The target is a tetratricopeptide repeat protein from Paracoccaceae: MRYASFLMALLSPVAAVACPAGPDKGPARAAVIADLQKAGSAKEAAALMGEFWMIQLRAPGPESQALLNAARAQRAQGDLQGSIDTLTRLIKTCPDFVEAYNQRAFSEFLAGQDAASLKDANHVLARVPNHVGALSGKALVLMRMGRVKAAKQTIRAALKLDPWLPERKLLSSPEGHSL

The starting binder, a 69-residue minibinder and the first template: MTRRDGLVEHYGYALAVLYVEVRSEDRDPEVRKERFMRAVRRVLREMRDSGVPASAGAFDIQDLLALFD

Backbone model:
Amino acid sequence: MRYASFLMALLSPVAAVACPAGPDKGPARAAVIADLQKAGSAKEAAALMGEFWMIQLRAPGPESQALLNAARAQRAQGDLQGSIDTLTRLIKTCPDFVEAYNQRAFSEFLAGQDAASLKDANHVLARVPNHVGALSGKALVLMRMGRVKAAKQTIRAALKLDPWLPERKLLSSPEGHSL
Amino acid sequence: MTRRDGLVEHYGYALAVLYVEVRSEDRDPEVRKERFMRAVRRVLREMRDSGVPASAGAFDIQDLLALFD
């Protein structure tokens, strides 16, 4: 009986240990975005976007980092469904790790899964409205879906954060009709 | 996570933007694929100049080429 009481107390925080709280990325992300907004060249902005991604790609702990790294390696090797499945497992373990949803959105986009990609991008933006990468990915999937006006609105939002983004060229694309 | 890992991600999105741009052109599909591959080579040079080898890309370019059809 005393073992059961002690074990019951130890069981309650196990899920918290499996996905520890990571550091708050908000201040570091905001600082990089402030520098992006002042960047004087595309080269400077690209280096700052590298820093932005470095911040976002940091997982809450070593196990979640290993899953994220594995999913990115799968995507790099052309195993898109494997990447999606690994990120789905990561999300089940760490449902508050917002970047896992953004990474799944990109793998889903590359796999031609527009509706799933858009759903994941919107999940990210609801929680991190200044996620430059998610704005970019949302715009790309909206463009491929033929939702050109919505895509351009999303691009304009992204350009307020990083004016040097390559998708600025998509603002001059003709207004398309659905096929 | 390193800045190099972050640059890989950045240039992955840049390549995806090129795909969307070229895919929307009113041209023969084989011409669009050729134009895409020329633009990809420019992005790969920018990656190298930033210290990221072309072999360290965020995805296989053939995955985007398959979506042109």

Everything that follows is an in silico prediction: the structures are modelled, and each verdict on binding comes from a model's own score of the interface, not from an experiment.

## Variant 1: positions 9, 12 and 63

The first variant carried E9S + G12W on the binder's first helix and D63W on its third. It was disfavored by the calculation, by a plain margin, so the template stayed as it was. In the template, Glu9 packed against target Trp53, formed salt bridges with target Arg72 and Arg75, and hydrogen-bonded to target Gln103. Ser9 kept Trp53 and a hydrogen bond to Arg72, but no salt bridge. The two new tryptophans did find surface: Trp12 met target Ala76, Phe106 and Leu110, and Trp63 met Gly78, Leu80 and Leu110. The likeliest cost is the lost charge pairing, which added aromatic contact did not make up for.

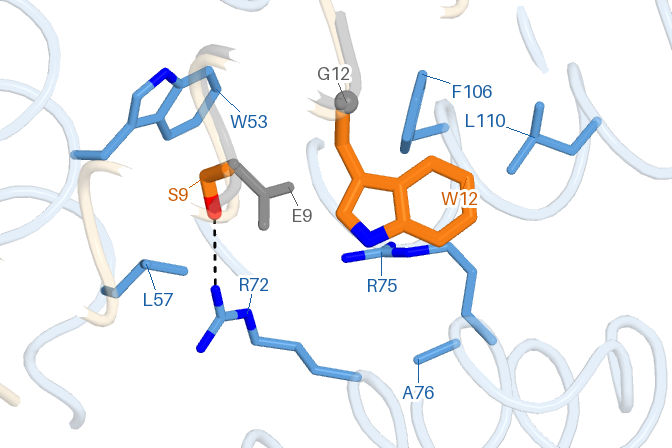
E9S and G12W, with the old side chains in gray, the new ones in orange and target residues including Trp53, Arg72, Arg75 and Phe106 in blue. Throughout, dashed lines are the polar contacts of just the one model drawn; only those that persist from model to model count as bonds in the text.

## Variant 2: positions 16, 21 and 60

Next came A16Y + E21L on helix 1 and D60L on helix 3. This variant underperformed in silico by a wide margin, and the template was kept. Ala16 had sat against target Phe106. Tyr16 reached Phe106, Leu110 and Leu140, and Leu21 gained target Ile155 and Glu167 while keeping Leu170. Leu60, however, held no steady contact, and the whole binder shifted, losing Asp5's backbone hydrogen bond to target Arg72 and Glu9's salt bridge to Arg75. Perhaps the bulk of Tyr16 was too much for a place that had held alanine.

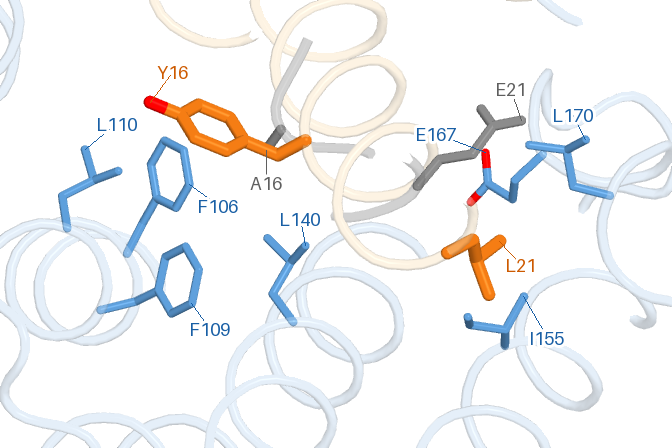
A16Y and E21L, drawn with target residues Phe106, Leu110, Leu140, Ile155, Glu167 and Leu170.

## Variant 3: positions 7, 12 and 63

This one combined L7I + G12A on helix 1 with D63N on helix 3. The calculation saw essentially no difference, and the template was not replaced. Ile7 touched target Gly50 more lightly than Leu7 had, while Ala12 gained a contact with target Phe106. Asn63 still packed on target Leu80, and its side chain added a hydrogen bond to the backbone of Arg75. Nearby, Ala58 lost its own backbone hydrogen bond to Arg75, and Phe59 moved from Phe106 and Leu110 to Ala76 and Gln77. These modest changes of size and polarity seem to have balanced out.

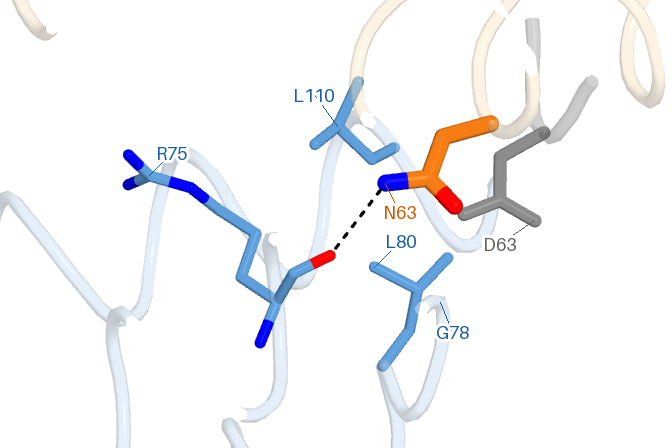
D63N, drawn with target residues Arg75, Gly78, Leu80 and Leu110.

## Variant 4: positions 6, 9 and 21

Three edits on helix 1 followed: G6E + E9R + E21T. They were strongly disfavored by the calculation, and the template carried on. The model could not place this binder reliably, so there are no new contacts to read. What was at stake is clear from the template: Gly6 lay near target Gly50, Trp53 and Met54, Glu21 packed on Leu170, and Glu9 paired with two target arginines. Arg9 would set a positive charge before Arg72 and Arg75, and that repulsion is a plausible part of the loss.

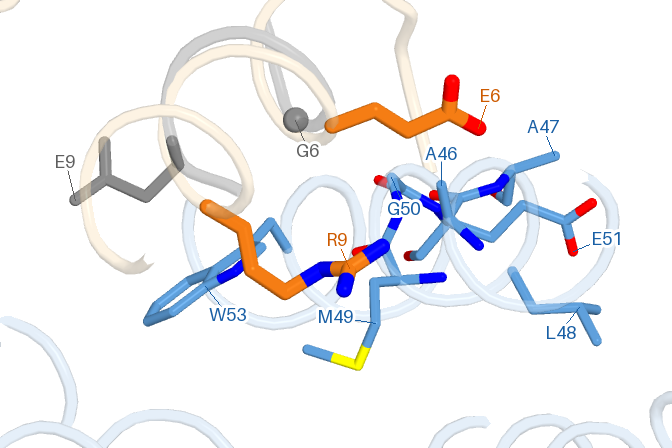
G6E and E9R, with the variant laid onto the earlier design's pose, near target residues Ala46, Met49, Gly50, Glu51 and Trp53.

## Variant 5: positions 1, 19 and 58

M1F altered the binder's leading loop, Y19F helix 1 and A58E helix 3. The variant fell far behind in silico, leaving the template in place. Met1 had rested on target Leu57 and Arg58, Tyr19 on Phe109 and Arg144, and Ala58 had given a backbone hydrogen bond to Arg75. None of these could be followed into the variant, because its predicted placement was not trustworthy. Two of the swaps are fairly gentle on paper, and the contacts do not show which edit did the damage.

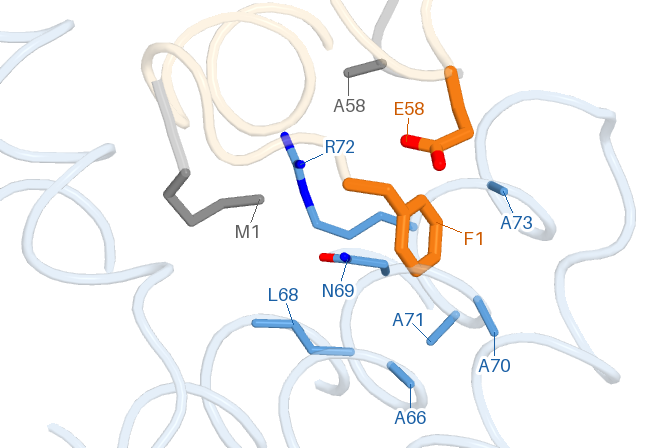
M1F and A58E, with the variant laid onto the earlier design's pose, near target residues Ala66, Asn69, Ala70, Arg72 and Ala73.

## Variant 6: positions 10, 19 and 67

Here the edits were H10E + Y19L on helix 1 and L67D on helix 3. The calculation disfavored them heavily, and the template did not change. His10 had packed on target Ala46 and Met49, and Tyr19 on Phe109 and Arg144, while Leu67 lay close to Phe109 and Leu110. Again no dependable pose emerged. Both Glu10 and Asp67 would bring a negative charge to largely nonpolar neighbors, which may be why the interface was not recovered.

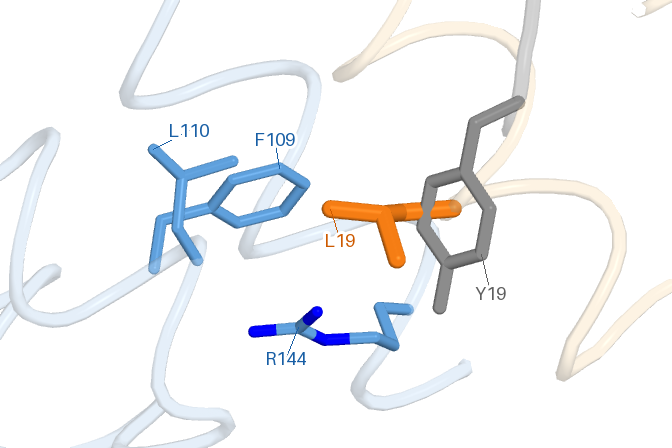
Y19L, with the variant laid onto the earlier design's pose, near target residues Phe109, Leu110 and Arg144.

## Variant 7: positions 1, 58 and 64

M1K in the loop was joined by A58M + L64N on helix 3. The result was a large predicted loss, with the template retained. Lys1 held nothing steadily where Met1 had covered target Leu57 and Arg58. Met58 only grazed Ala76, and the backbone hydrogen bond to Arg75 was gone. Asn64 let go of target Leu110, which Leu64 had packed against. Polar side chains replacing two nonpolar ones probably weakened both ends of the contact, though the trio cannot be separated.

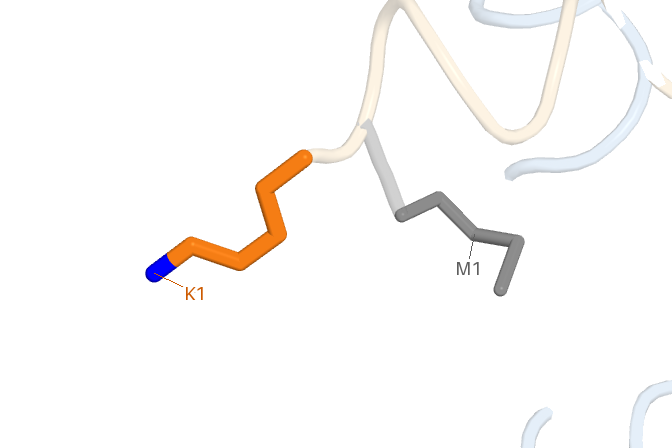
M1K, with the old binder laid onto the new pose; no target residue is close enough to be drawn.

## Variant 8: positions 3, 5 and 16

R3S + D5Q + A16D all sat on helix 1. This variant underperformed by a wide margin in silico, so the template went forward unaltered. Arg3 had been near target Ala47, Glu51 and Met54, Asp5 had made a backbone hydrogen bond to Arg72, and Ala16 had packed on Phe106. The variant's own placement was too uncertain to give contacts. A charged Asp16 facing the aromatic ring of target Phe106 is a reasonable suspect, but not an isolated one.

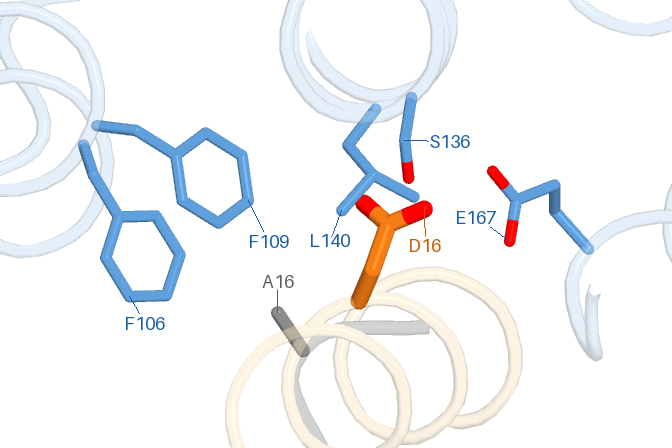
A16D, with the variant laid onto the earlier design's pose, near target residues Phe106, Phe109, Ser136, Leu140 and Glu167.

## Variant 9: positions 5, 20 and 63

The edits were D5S + V20A on helix 1 and D63G on helix 3. They were strongly disfavored by the calculation, and the template remained. Ser5 kept the backbone hydrogen bond to target Arg72 and added one from its side chain, so that spot does not account for the drop. Ala20 merely brushed Leu140, where Val20 had packed on both Leu140 and Met143. Gly63 lost Leu80, and Tyr19 and Arg23 both came away from Arg144. Shrinking the side chains at 20 and 63 probably left too little to hold on with.

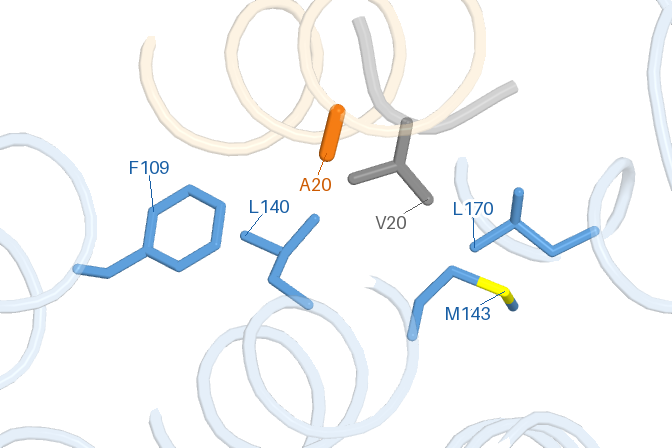
V20A, drawn with target residues Phe109, Leu140, Met143 and Leu170.

## Variant 10: positions 9, 14 and 16

Helix 1 took all three edits: E9Y + A14E + A16Q. The calculation put this variant far below the template, which was therefore kept. No reliable pose came out, so only the old contacts can be discussed. Glu9 had bridged to target Arg72 and Arg75, Ala14 had lain lightly by Pro166, and Ala16 had packed on Phe106. Tyr9 is aromatic and could suit Trp53, but it carries no negative charge for the arginines, which may have mattered more.

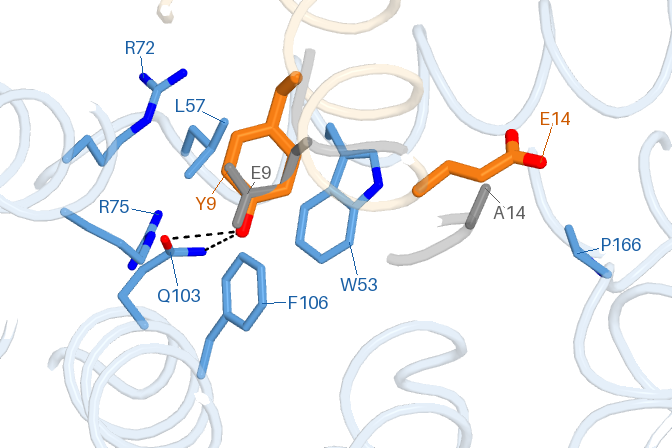
E9Y and A14E, drawn with target residues Trp53, Leu57, Arg72, Arg75, Gln103, Phe106 and Pro166.

## Variant 11: positions 3, 9 and 60

R3D + E9R on helix 1 were combined with D60S on helix 3. Once more the predicted loss was large, and the template held its place. The model offered no firm placement. In the template, Arg3 had been close to target Glu51, Glu9 had paired with Arg72 and Arg75, and Asp60 had lain near Arg75 and Ala76. The first two edits reverse charge, so each would set like beside like, and that likely hurt.

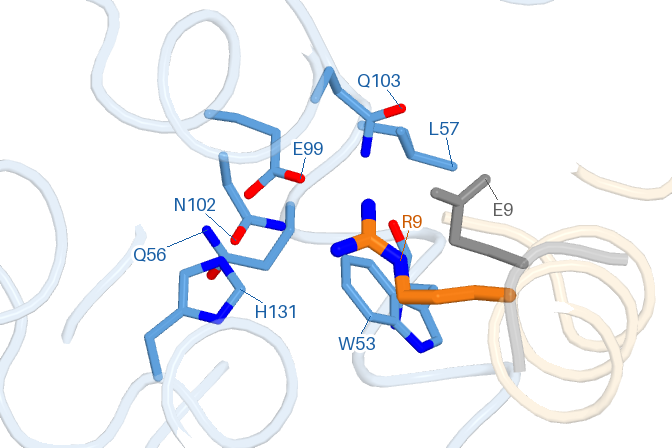
E9R, with the variant laid onto the earlier design's pose, near target residues Trp53, Leu57, Asn102 and Gln103.

## Variant 12: positions 3, 5 and 60

This variant held R3Y + D5I on helix 1 and D60E on helix 3. It was far outperformed by the template in silico, and the template stayed. Tyr3 did gain target Met54. Ile5, though, no longer made the backbone hydrogen bond to Arg72, and Glu60 found no steady partner. The binder moved as a whole, and Met1 lost Leu57 while Tyr19 and Arg23 lost Arg144. The contacts record the shift without revealing which edit set it off.

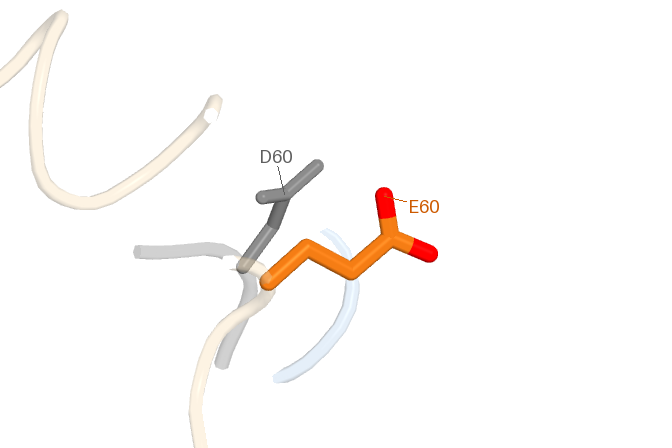
D60E, with the old binder laid onto the new pose; no target residue is close enough to be drawn.

## Variant 13: positions 12, 13 and 67

G12F + Y13V on helix 1 came with L67V on helix 3. The calculation disfavored the set strongly, and the template was left alone. Phe12 packed on target Arg75, Phe106 and Leu110, and Val67 on Leu110. Tyr13 had touched Trp53, Phe106 and Gly133 and hydrogen-bonded to Asn102; Val13 kept only Phe106. Contacts to Arg144 from Tyr19 and Arg23 also vanished. Valine is small and cannot hydrogen-bond through its side chain, a likely share of the loss.

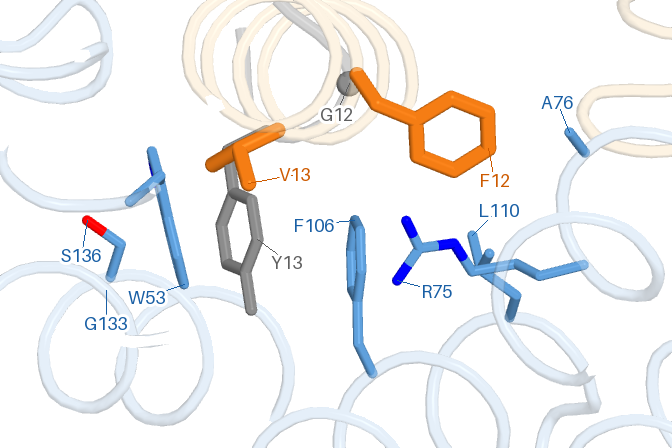
G12F and Y13V, drawn with target residues Trp53, Arg75, Phe106, Leu110, Gly133 and Ser136.

## Variant 14: positions 10, 14 and 63

The edits were H10Y + A14K on helix 1 and D63S on helix 3. This variant outperformed the template in silico by a plain margin and became the new template. Tyr10 packed on target Ala46 and Met49, just as His10 had. Lys14 packed on Pro166, which Ala14 had scarcely reached. Ser63 touched Leu80 more lightly than Asp63 did, while neighboring Asp60 gained a backbone hydrogen bond with Ala76. Lysine's longer side chain probably helped at Pro166, but the gain belongs to the three edits together.

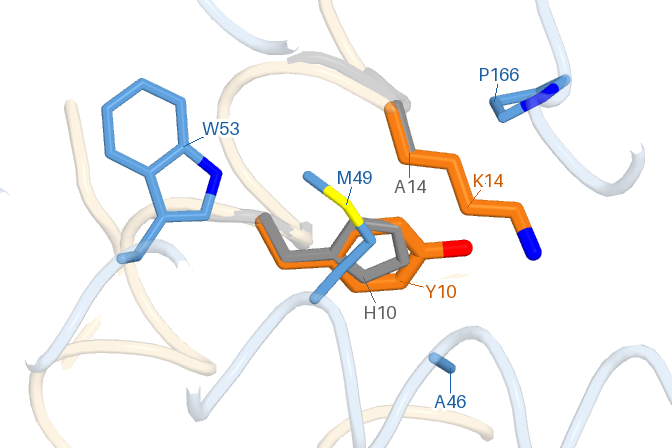
H10Y and A14K, drawn with target residues Ala46, Met49, Trp53 and Pro166.

## Variant 15: positions 9, 19 and 67

Built on the new template, this variant had E9V + Y19K on helix 1 and L67Q on helix 3. It was strongly disfavored by the calculation, so the template from variant 14 stood. Val9 packed on target Trp53 and Leu57 but gave up the salt bridges to Arg72 and Arg75 and the hydrogen bond to Gln103. Lys19 held neither Phe109 nor Arg144, and Gln67 only skimmed Leu110. An uncharged side chain at 9 and a positive one near Arg144 both look like poor matches.

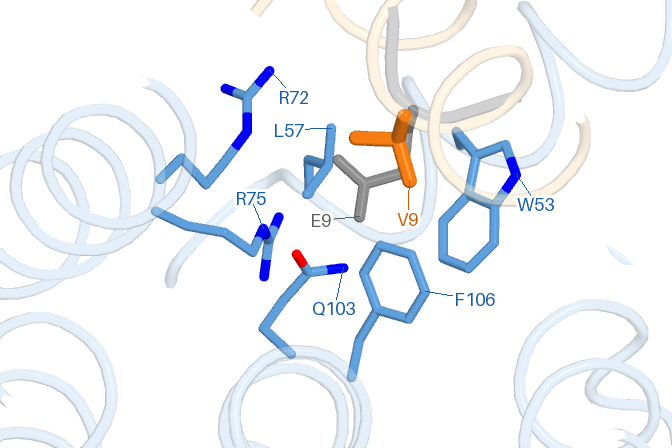
E9V, drawn with target residues Trp53, Leu57, Arg72, Arg75, Gln103 and Phe106.

## Variant 16: positions 12, 13 and 60

G12I + Y13R changed helix 1 and D60V changed helix 3. The calculation favored this variant plainly, and it took over as the template. Ile12 packed on target Phe106, which Gly12 had hardly met, and Val60 packed on Leu110 in exchange for Asp60's backbone hydrogen bond with Ala76. Arg13 kept Trp53 and Phe106 but lost the hydrogen bond to Asn102 and came close to Arg75, a like charge. The added nonpolar contact from Ile12 and Val60 may have outweighed that; no variant tests them apart.

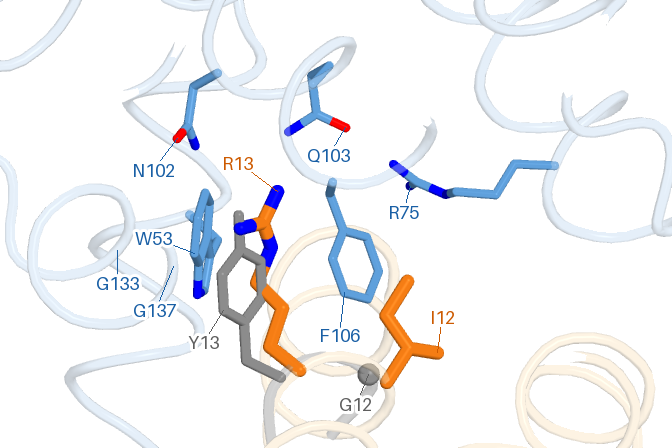
G12I and Y13R, drawn with target residues Trp53, Arg75, Asn102, Gln103, Phe106 and Gly133.

## Variant 17: positions 9, 14 and 67

On this newer template came E9P + K14R on helix 1 and L67F on helix 3. The variant underperformed in silico, plainly rather than drastically, and was not carried forward. Pro9 still packed on target Trp53, but the salt bridges and the Gln103 hydrogen bond were gone, as was Asp5's backbone hydrogen bond to Arg72. Arg14 stayed on Pro166, and Phe67 traded Leu110 for Ala111 and Gly112. Proline has no charge to offer the arginines and fits poorly within a helix, so it is the natural suspect.

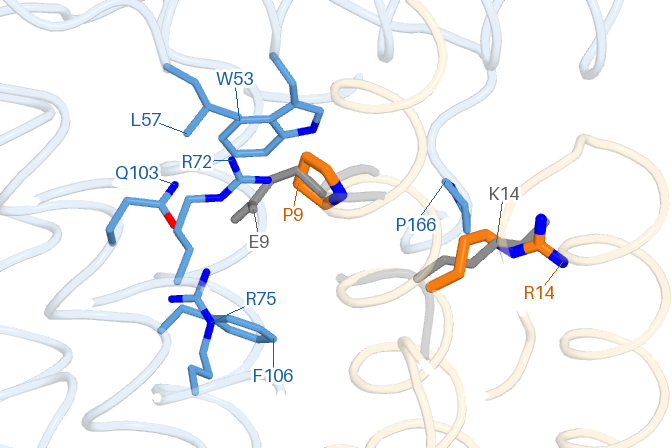
E9P and K14R, drawn with target residues Trp53, Arg72, Arg75, Gln103, Phe106 and Pro166.

## Variant 18: positions 1, 17 and 39

M1V in the loop, V17A on helix 1 and A39S on helix 2 made up this variant. The calculation rated it level with the template, which was kept. Val1 packed on target Met54, Leu57 and Arg58, where Met1 had used Leu57 and Gln65. Ala17 held Leu140 and Glu167 but dropped Pro166, and Glu21 lost Leu170. Position 39 touched nothing before or after. The smaller nonpolar side chains apparently still covered enough surface.

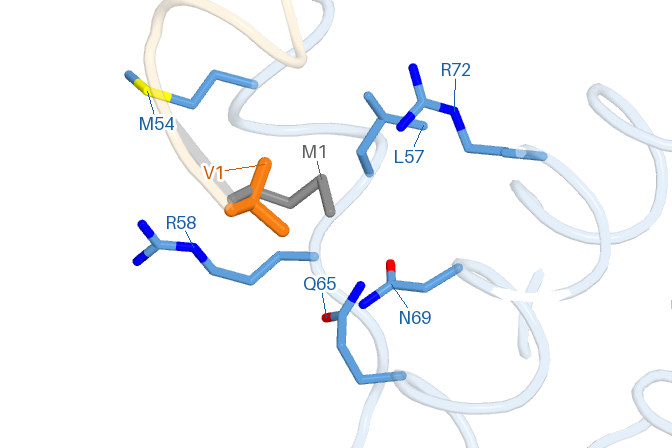
M1V, drawn with target residues Met54, Leu57, Arg58, Gln65, Asn69 and Arg72.

## What this target wants

The best design overall was variant 16, predicted to be plainly better than the start, with H10Y, G12I, Y13R, A14K, D60V and D63S: MTRRDGLVEYYIRKLAVLYVEVRSEDRDPEVRKERFMRAVRRVLREMRDSGVPASAGAFVIQSLLALFD

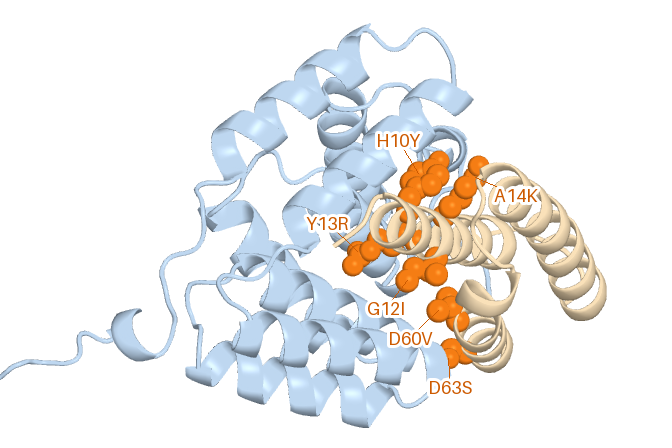
The whole final complex, with the target in pale blue, the binder in pale orange and the side chains that differ from the start as orange spheres.

The predictions favor a first helix that does most of the work. Its clearest request is a negative charge at position 9, facing target Arg72 and Arg75: Ser, Arg, Tyr, Val and Pro all came out behind there, though always alongside other edits. Tyr19, against Phe109 and Arg144, also looks worth keeping, since Phe, Leu and Lys each arrived in a heavily disfavored variant. So did Tyr, Asp and Gln at position 16, where small Ala sits on Phe106.

Position 12 seems to suit a mid-sized nonpolar side chain: Ile was in a favored set and Ala in a neutral one, while Trp and Phe were in disfavored ones. At 14, Lys is the favored choice beside Pro166; at 10, Tyr serves against Ala46 and Met49, and an acid is a risk. Position 13 accepted Arg despite nearby Arg75, so that like charge is tolerated, not recommended.

On the third helix, nonpolar side chains at 60, 64 and 67 meet Leu110. Val60 was favored, yet Leu60 found no hold in its variant, so size or context matters. Position 63 can be small and polar, as Ser or Asn. The things to avoid are positive charge at 9, bulk or charge at 16, and polar replacements at 64 and 67. Because edits came in threes, these are leanings to test one at a time.